# Fitting a nanobody to a Halomonas DUF4325 protein

The starting design is a 120-residue nanobody that finds no well-defined position on its target, a DUF4325 domain-containing protein from Halomonas (possibly just one domain of it).

Target sequence: MTKTLKYKGSLANRNTAAQERHQIEELAYKGEQVVLDYSEVSSLSGSYADELFGVFTQRHGAQALKSTLKVKGASQAVAHAIGQAIQQRMKAHAA

Starting nanobody: QVQLQESGGGLVQAGGSLRLSCAASGSTVSSNNMGWYRQAPGKQRELLASINSVGRINYADSVKDRFTISRDNAKNTVYLQINSLKPEDTAVYYCNSIPDLGGPPSDPYWGQGTQVTVSS

All structures and outcomes here come from computational prediction, not from experiment. Residues are numbered sequentially along each chain, without an antibody scheme. Each step alters the incumbent, the best nanobody so far.

## Step 1. Asn96→Trp, Gly103→Asn and Asp107→Ser

These substitutions lie in the binder's third antigen-binding loop, CDR3, which has no assignable contacts yet. The variant comes out behind in the prediction. It too lacks a reliable placement, so contacts cannot explain the loss.

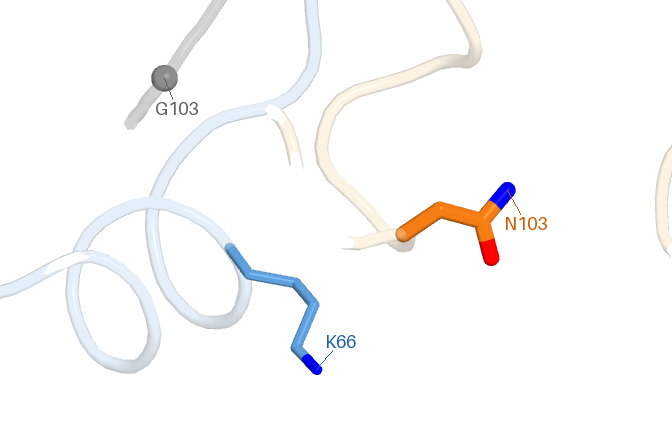
Gly103→Asn near target Lys66, with the old binder laid onto the new pose, the old residue in gray, the new in orange and the target in blue. Dashes in these pictures mark polar contacts in a single prediction; the text counts only contacts that most of the models share.

## Step 2. Asp107→Glu

This substitution lengthens an acidic CDR3 side chain, so far without a defined partner, by one methylene. Predicted affinity rises, and the variant becomes the incumbent. The nanobody now takes a definite position, with Glu107 against target Gln87. Since the charge is unchanged, extra reach is the likely benefit.

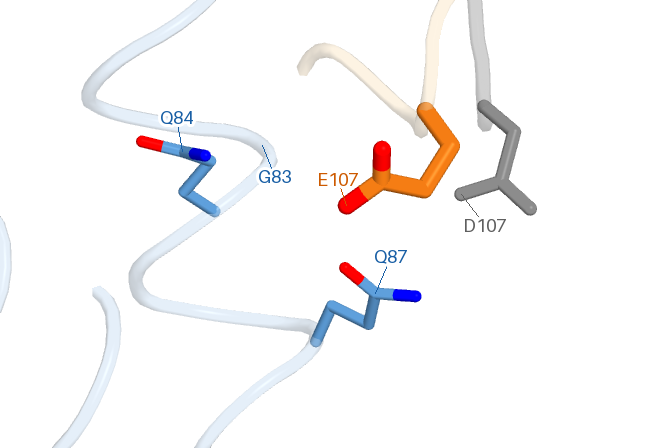
Asp107→Glu with target Gly83, Gln84 and Gln87.

## Step 3. Leu101→Tyr

Leu101 in CDR3, which grazes target Lys70, becomes aromatic. The substitution is predicted to be harmless but no help, and the incumbent stays. Tyr101 finds no lasting partner, although binder Pro104 gains contact with target Phe53. In this arrangement, the side chain at 101 seems to contribute little.

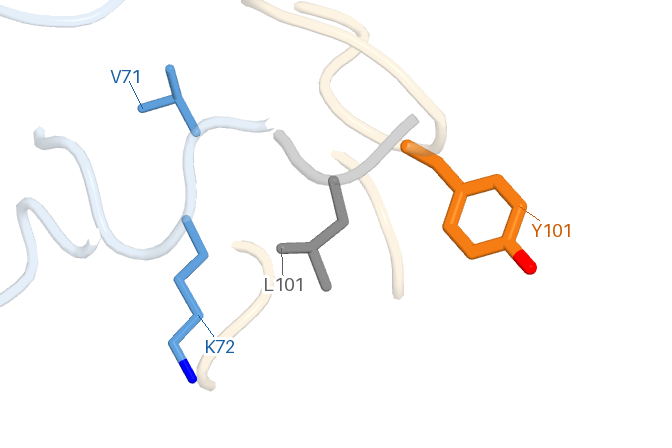
Leu101→Tyr with target Val71 and Lys72.

## Step 4. Ile98→Asn and Leu101→Val

In CDR3, Ile98, which rests on Ala79 in a target helix, turns polar, while Leu101, at the edge of target Lys70, shortens. The modelled interaction gets much weaker. No reliable placement survives. Losing nonpolar contact with Ala79 is a plausible cause, but the two effects cannot be separated.

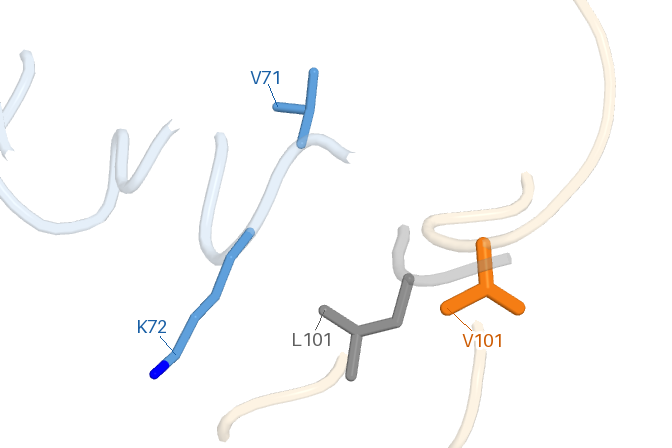
Leu101→Val with target Val71 and Lys72, the variant laid onto the earlier pose.

## Step 5. Ile98→Leu and Asp100→Glu

Ile98, on target Ala79, changes its branching, and Asp100, which skims the target from Val71 to Ala74, lengthens. The variant is predicted to bind more weakly. Its position becomes uncertain. Both substitutions preserve chemical character, which suggests that this loop is sensitive to shape.

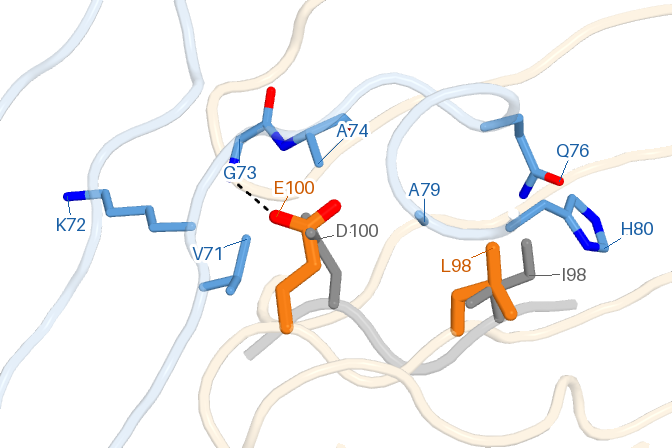
Asp100→Glu and Ile98→Leu with target Val71 to Ala74, Gln76, Ala79 and His80.

## Step 6. Asp100→Gly

Asp100, in light contact with target Val71 to Ala74, loses its side chain. Predicted affinity falls sharply. The nanobody no longer settles in place, perhaps because glycine adds too much freedom to a loop already rich in it.

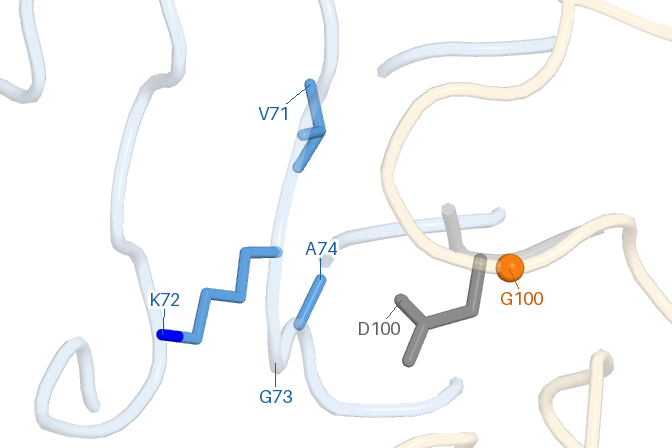
Asp100→Gly with target Val71 to Ala74, the variant laid onto the earlier pose.

## Step 7. Gly103→Ala

Gly103 gains a methyl group where it brushes the target strand at Leu69, Lys70 and Val71. The substitution is predicted to be harmful. With no dependable placement left, the cause is unclear, though the methyl may disturb the loop's present conformation.

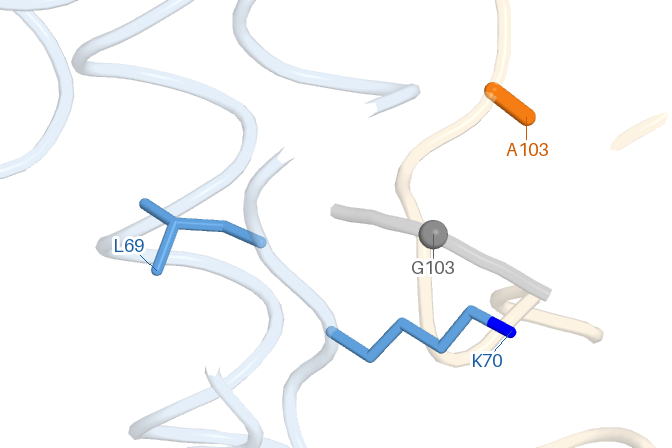
Gly103→Ala with target Leu69 and Lys70, the variant laid onto the earlier pose.

## Step 8. Asn33→Val

Valine replaces Asn33 in CDR1, which hydrogen-bonds to the backbone of target Ala74 and Ser75 and both bonds to and rests against target Gln76. The modelled interaction gets weaker. The complex loses its definition, probably because valine's side chain cannot reproduce the amide's hydrogen bonds.

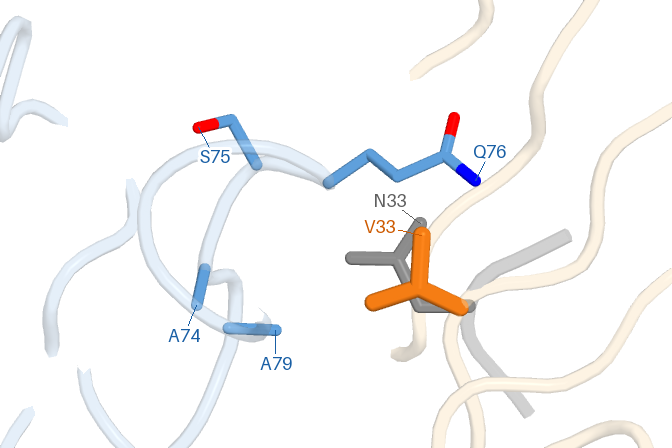
Asn33→Val with target Ala74, Ser75, Gln76 and Ala79.

## Step 9. Asn58→Ser

Asn58 in CDR2, only just within reach of target Ser75, becomes a smaller polar residue. Predicted affinity is essentially unchanged, and the incumbent stands. Ser58 makes no persistent contact, suggesting that this position is peripheral.

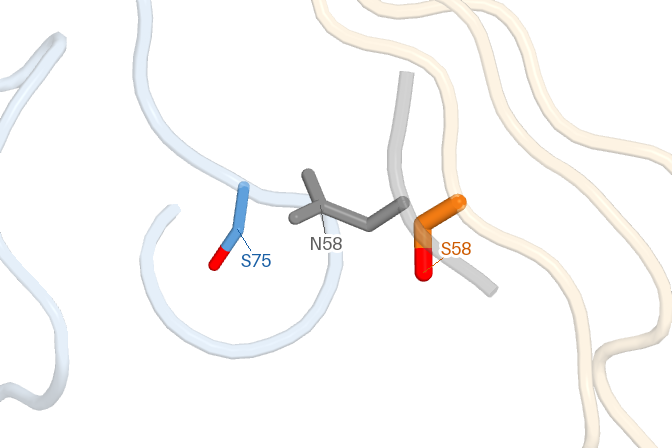
Asn58→Ser with target Ser75.

## Step 10. Asp100→Glu, Gly103→Arg and Pro105→Leu

Three CDR3 residues grow. Asp100 and Gly103 lie lightly along the target between Leu69 and Ala74, while Pro105 sits against target Val71, Ala79 and Ile82. The variant comes out far behind in the prediction. It has no trustworthy placement. Losing proline's rigidity and packing may contribute, but no single substitution can be blamed.

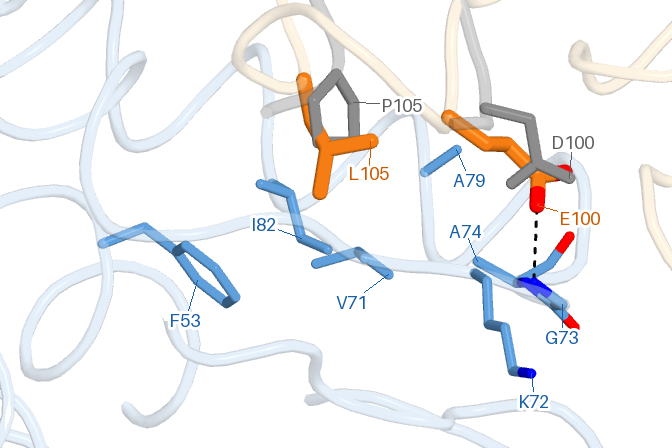
Pro105→Leu and Asp100→Glu with target Phe53, Val71 to Ala74, Ala79 and Ile82.

## Step 11. Gly102→Tyr, Gly103→Arg and Pro105→Leu

Tyrosine replaces Gly102, which has no stable partner. It accompanies the same substitutions of Gly103, beside target Leu69 to Val71, and Pro105, on target Val71, Ala79 and Ile82. The variant is predicted to bind far more tightly and becomes the incumbent.

Tyr102 takes over the packing on target Val71 and Ala79 and forms a backbone hydrogen bond with Val71. Leu105 lies on a helical patch of target Ala62, Leu65, Lys66 and Ile86. Leu101 and Arg103 both meet target Lys70, the arginine despite their like charges. Binder Asp100 gains a backbone bond with target Gly73. In CDR2, Asn52 loses its bonds to target Gly73 and Ala74, and Val54 leaves target Lys72.

CDR3 appears to pair with the target strand in a new arrangement. The contrast with step 10 suggests that Tyr102 enables this by covering the surface that proline vacates, although the two variants also differ at position 100.

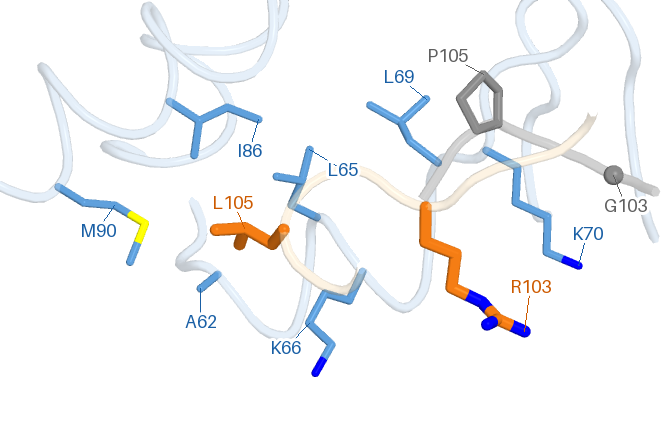
Pro105→Leu and Gly103→Arg with target Ala62, Leu65, Lys66, Lys70 and Ile86, the old binder laid onto the new pose.

## Step 12. Leu101→Thr, Arg103→Tyr and Pro104→Val

Before these CDR3 substitutions, Leu101 lies against target Val35, Lys70 and Lys72, Arg103 against Lys70, and Pro104 against target Phe53, Val71 and Ile82. Predicted affinity falls steeply. The placement becomes unreliable. Any relief of charge repulsion is presumably outweighed by lost packing or a looser loop.

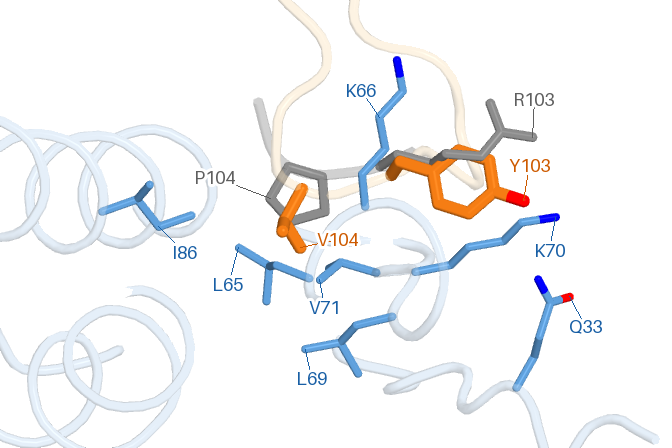
Pro104→Val and Arg103→Tyr with target Gln33, Leu65, Lys66, Leu69 to Val71 and Ile86.

## Step 13. Val54→Arg and Asp100→Glu

Val54 in CDR2, now without a regular partner, becomes charged, and Asp100, backbone-bonded to target Gly73, lengthens. The pair comes out ahead in the prediction and is carried forward.

Arg54 makes no lasting contact, and Glu100 keeps the same bond. Binder Ile98 gains packing on target Ala79, while binder Asn33 loses its packing on target Gln76. These shifts do not clearly explain the gain. Glu100 also appears in the losing variants of steps 5 and 10, so its company evidently matters.

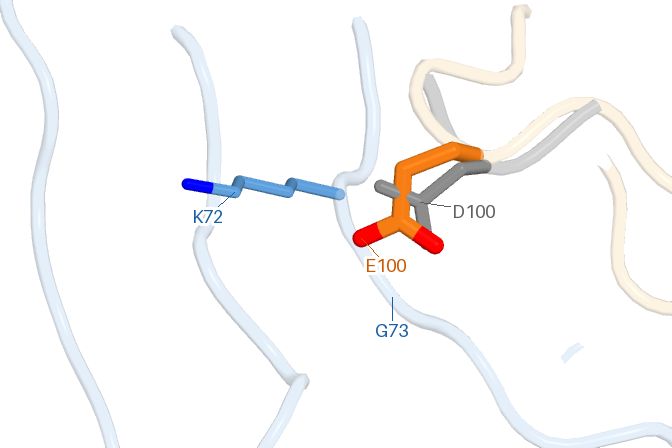
Asp100→Glu with target Lys72 and Gly73.

## Step 14. Tyr102→Leu

Leucine replaces Tyr102, which covers target Val71, Ala74 and Ala79 and shares a backbone bond with Val71. The variant is predicted to bind far more weakly. It cannot be placed with confidence. Leucine offers the same backbone groups, so the tyrosine side chain, probably through its broad ring, seems to anchor the loop.

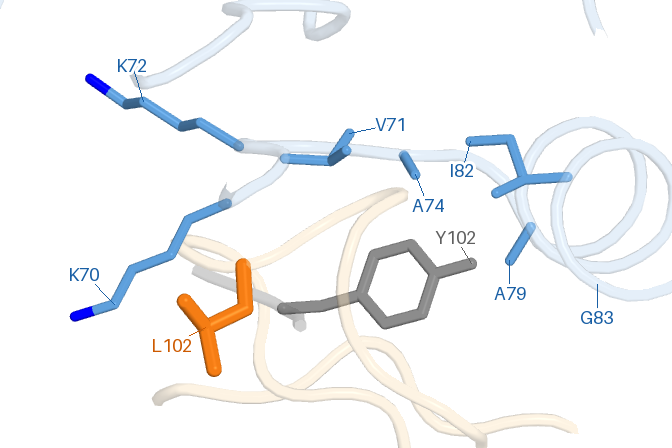
Tyr102→Leu with target Val71, Ala74, Ala79 and Ile82, the variant laid onto the earlier pose.

## Step 15. Ile98→Leu

Ile98, now against target Gln76 and Ala79, is exchanged for its isomer. The modelled interaction gets much stronger, and this variant becomes the incumbent.

Leu98 keeps the Ala79 contact. In the binder framework, Tyr37 shifts its packing from target Gln76 to His80, and Leu47 meets target Ala77. Binder Leu105 renews its contact with target Ile86, while binder Asn33 loses one bond to Gln76 and Pro104 leaves target Phe53. Moving the side-chain branch away from the backbone may let the framework seat better on the helix. The same substitution is part of a losing pair in step 5, before CDR3 rearranges.

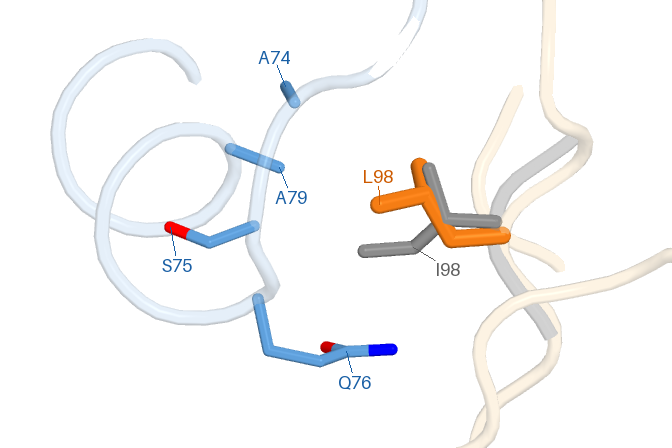
Ile98→Leu with target Ala74, Ser75, Gln76 and Ala79.

## Step 16. Leu98→Lys

Leu98, on target Ala79, becomes long and positively charged. The substitution is predicted to be very harmful and is dropped. Lys98 still reaches Ala79, but binder Tyr37 loses its packing on target His80. Binder Pro104 trades target Ile82 for Phe53 and Leu69, and binder Asn33 regains a bond to the backbone of target Ala74. A charge at this nonpolar contact probably costs hydration and unsettles the surrounding fit.

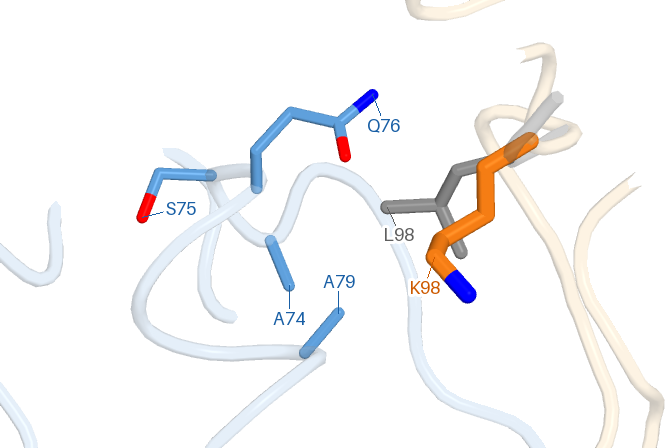
Leu98→Lys with target Ala74, Ser75, Gln76 and Ala79.

## The resulting design

The best design is that of step 15, carrying Val54→Arg, Ile98→Leu, Asp100→Glu, Gly102→Tyr, Gly103→Arg, Pro105→Leu and Asp107→Glu. Its interface is confidently modelled, and it is predicted to bind far more tightly than the start.

Final nanobody: QVQLQESGGGLVQAGGSLRLSCAASGSTVSSNNMGWYRQAPGKQRELLASINSRGRINYADSVKDRFTISRDNAKNTVYLQINSLKPEDTAVYYCNSLPELYRPLSEPYWGQGTQVTVSS

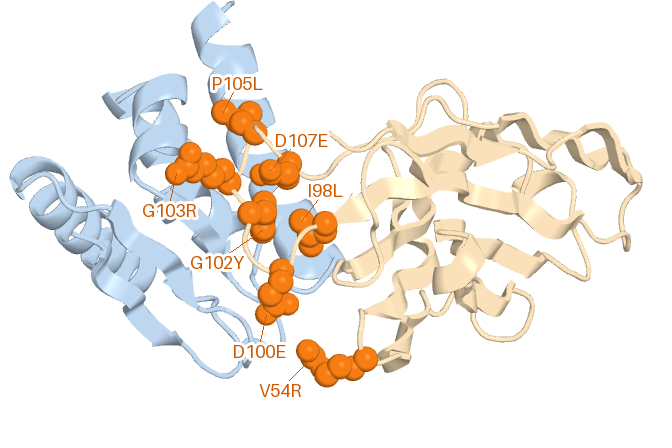
The final complex, with the target pale blue, the binder pale orange and side chains that differ from the start as orange spheres.

## What this target wants

The predictions favor a CDR3 that runs along the target strand, with binder Glu100 and Tyr102 making backbone bonds to target Gly73 and Val71. The clearest side-chain preferences are tyrosine at 102, over target Val71 and Ala79, and leucine at 98, on Ala79.

Nonpolar residues extend this interface, though their individual worth is less certain. Leu101 lies on target Val35, Lys70 and Lys72, Pro104 on target Val71 and Ile82, and Leu105 among target Ala62, Leu65, Lys66, Ile86 and Met90. Arg103 bonds to the backbone of target Lys66 and is tolerated beside Lys70.

Target Gln76 takes polar partners, with hydrogen bonds from binder Asn33, Tyr37 and Asn96. The framework also supplies packing from Leu47 and Ser50, and holds target His80 through Tyr37 and the backbone of Arg45.

The predictions disfavor lysine at 98 and leucine at 102 and, in the earlier arrangement, glycine at 100, alanine at 103 and valine at 33. They also support retrying conservative substitutions once a loop has found a new position.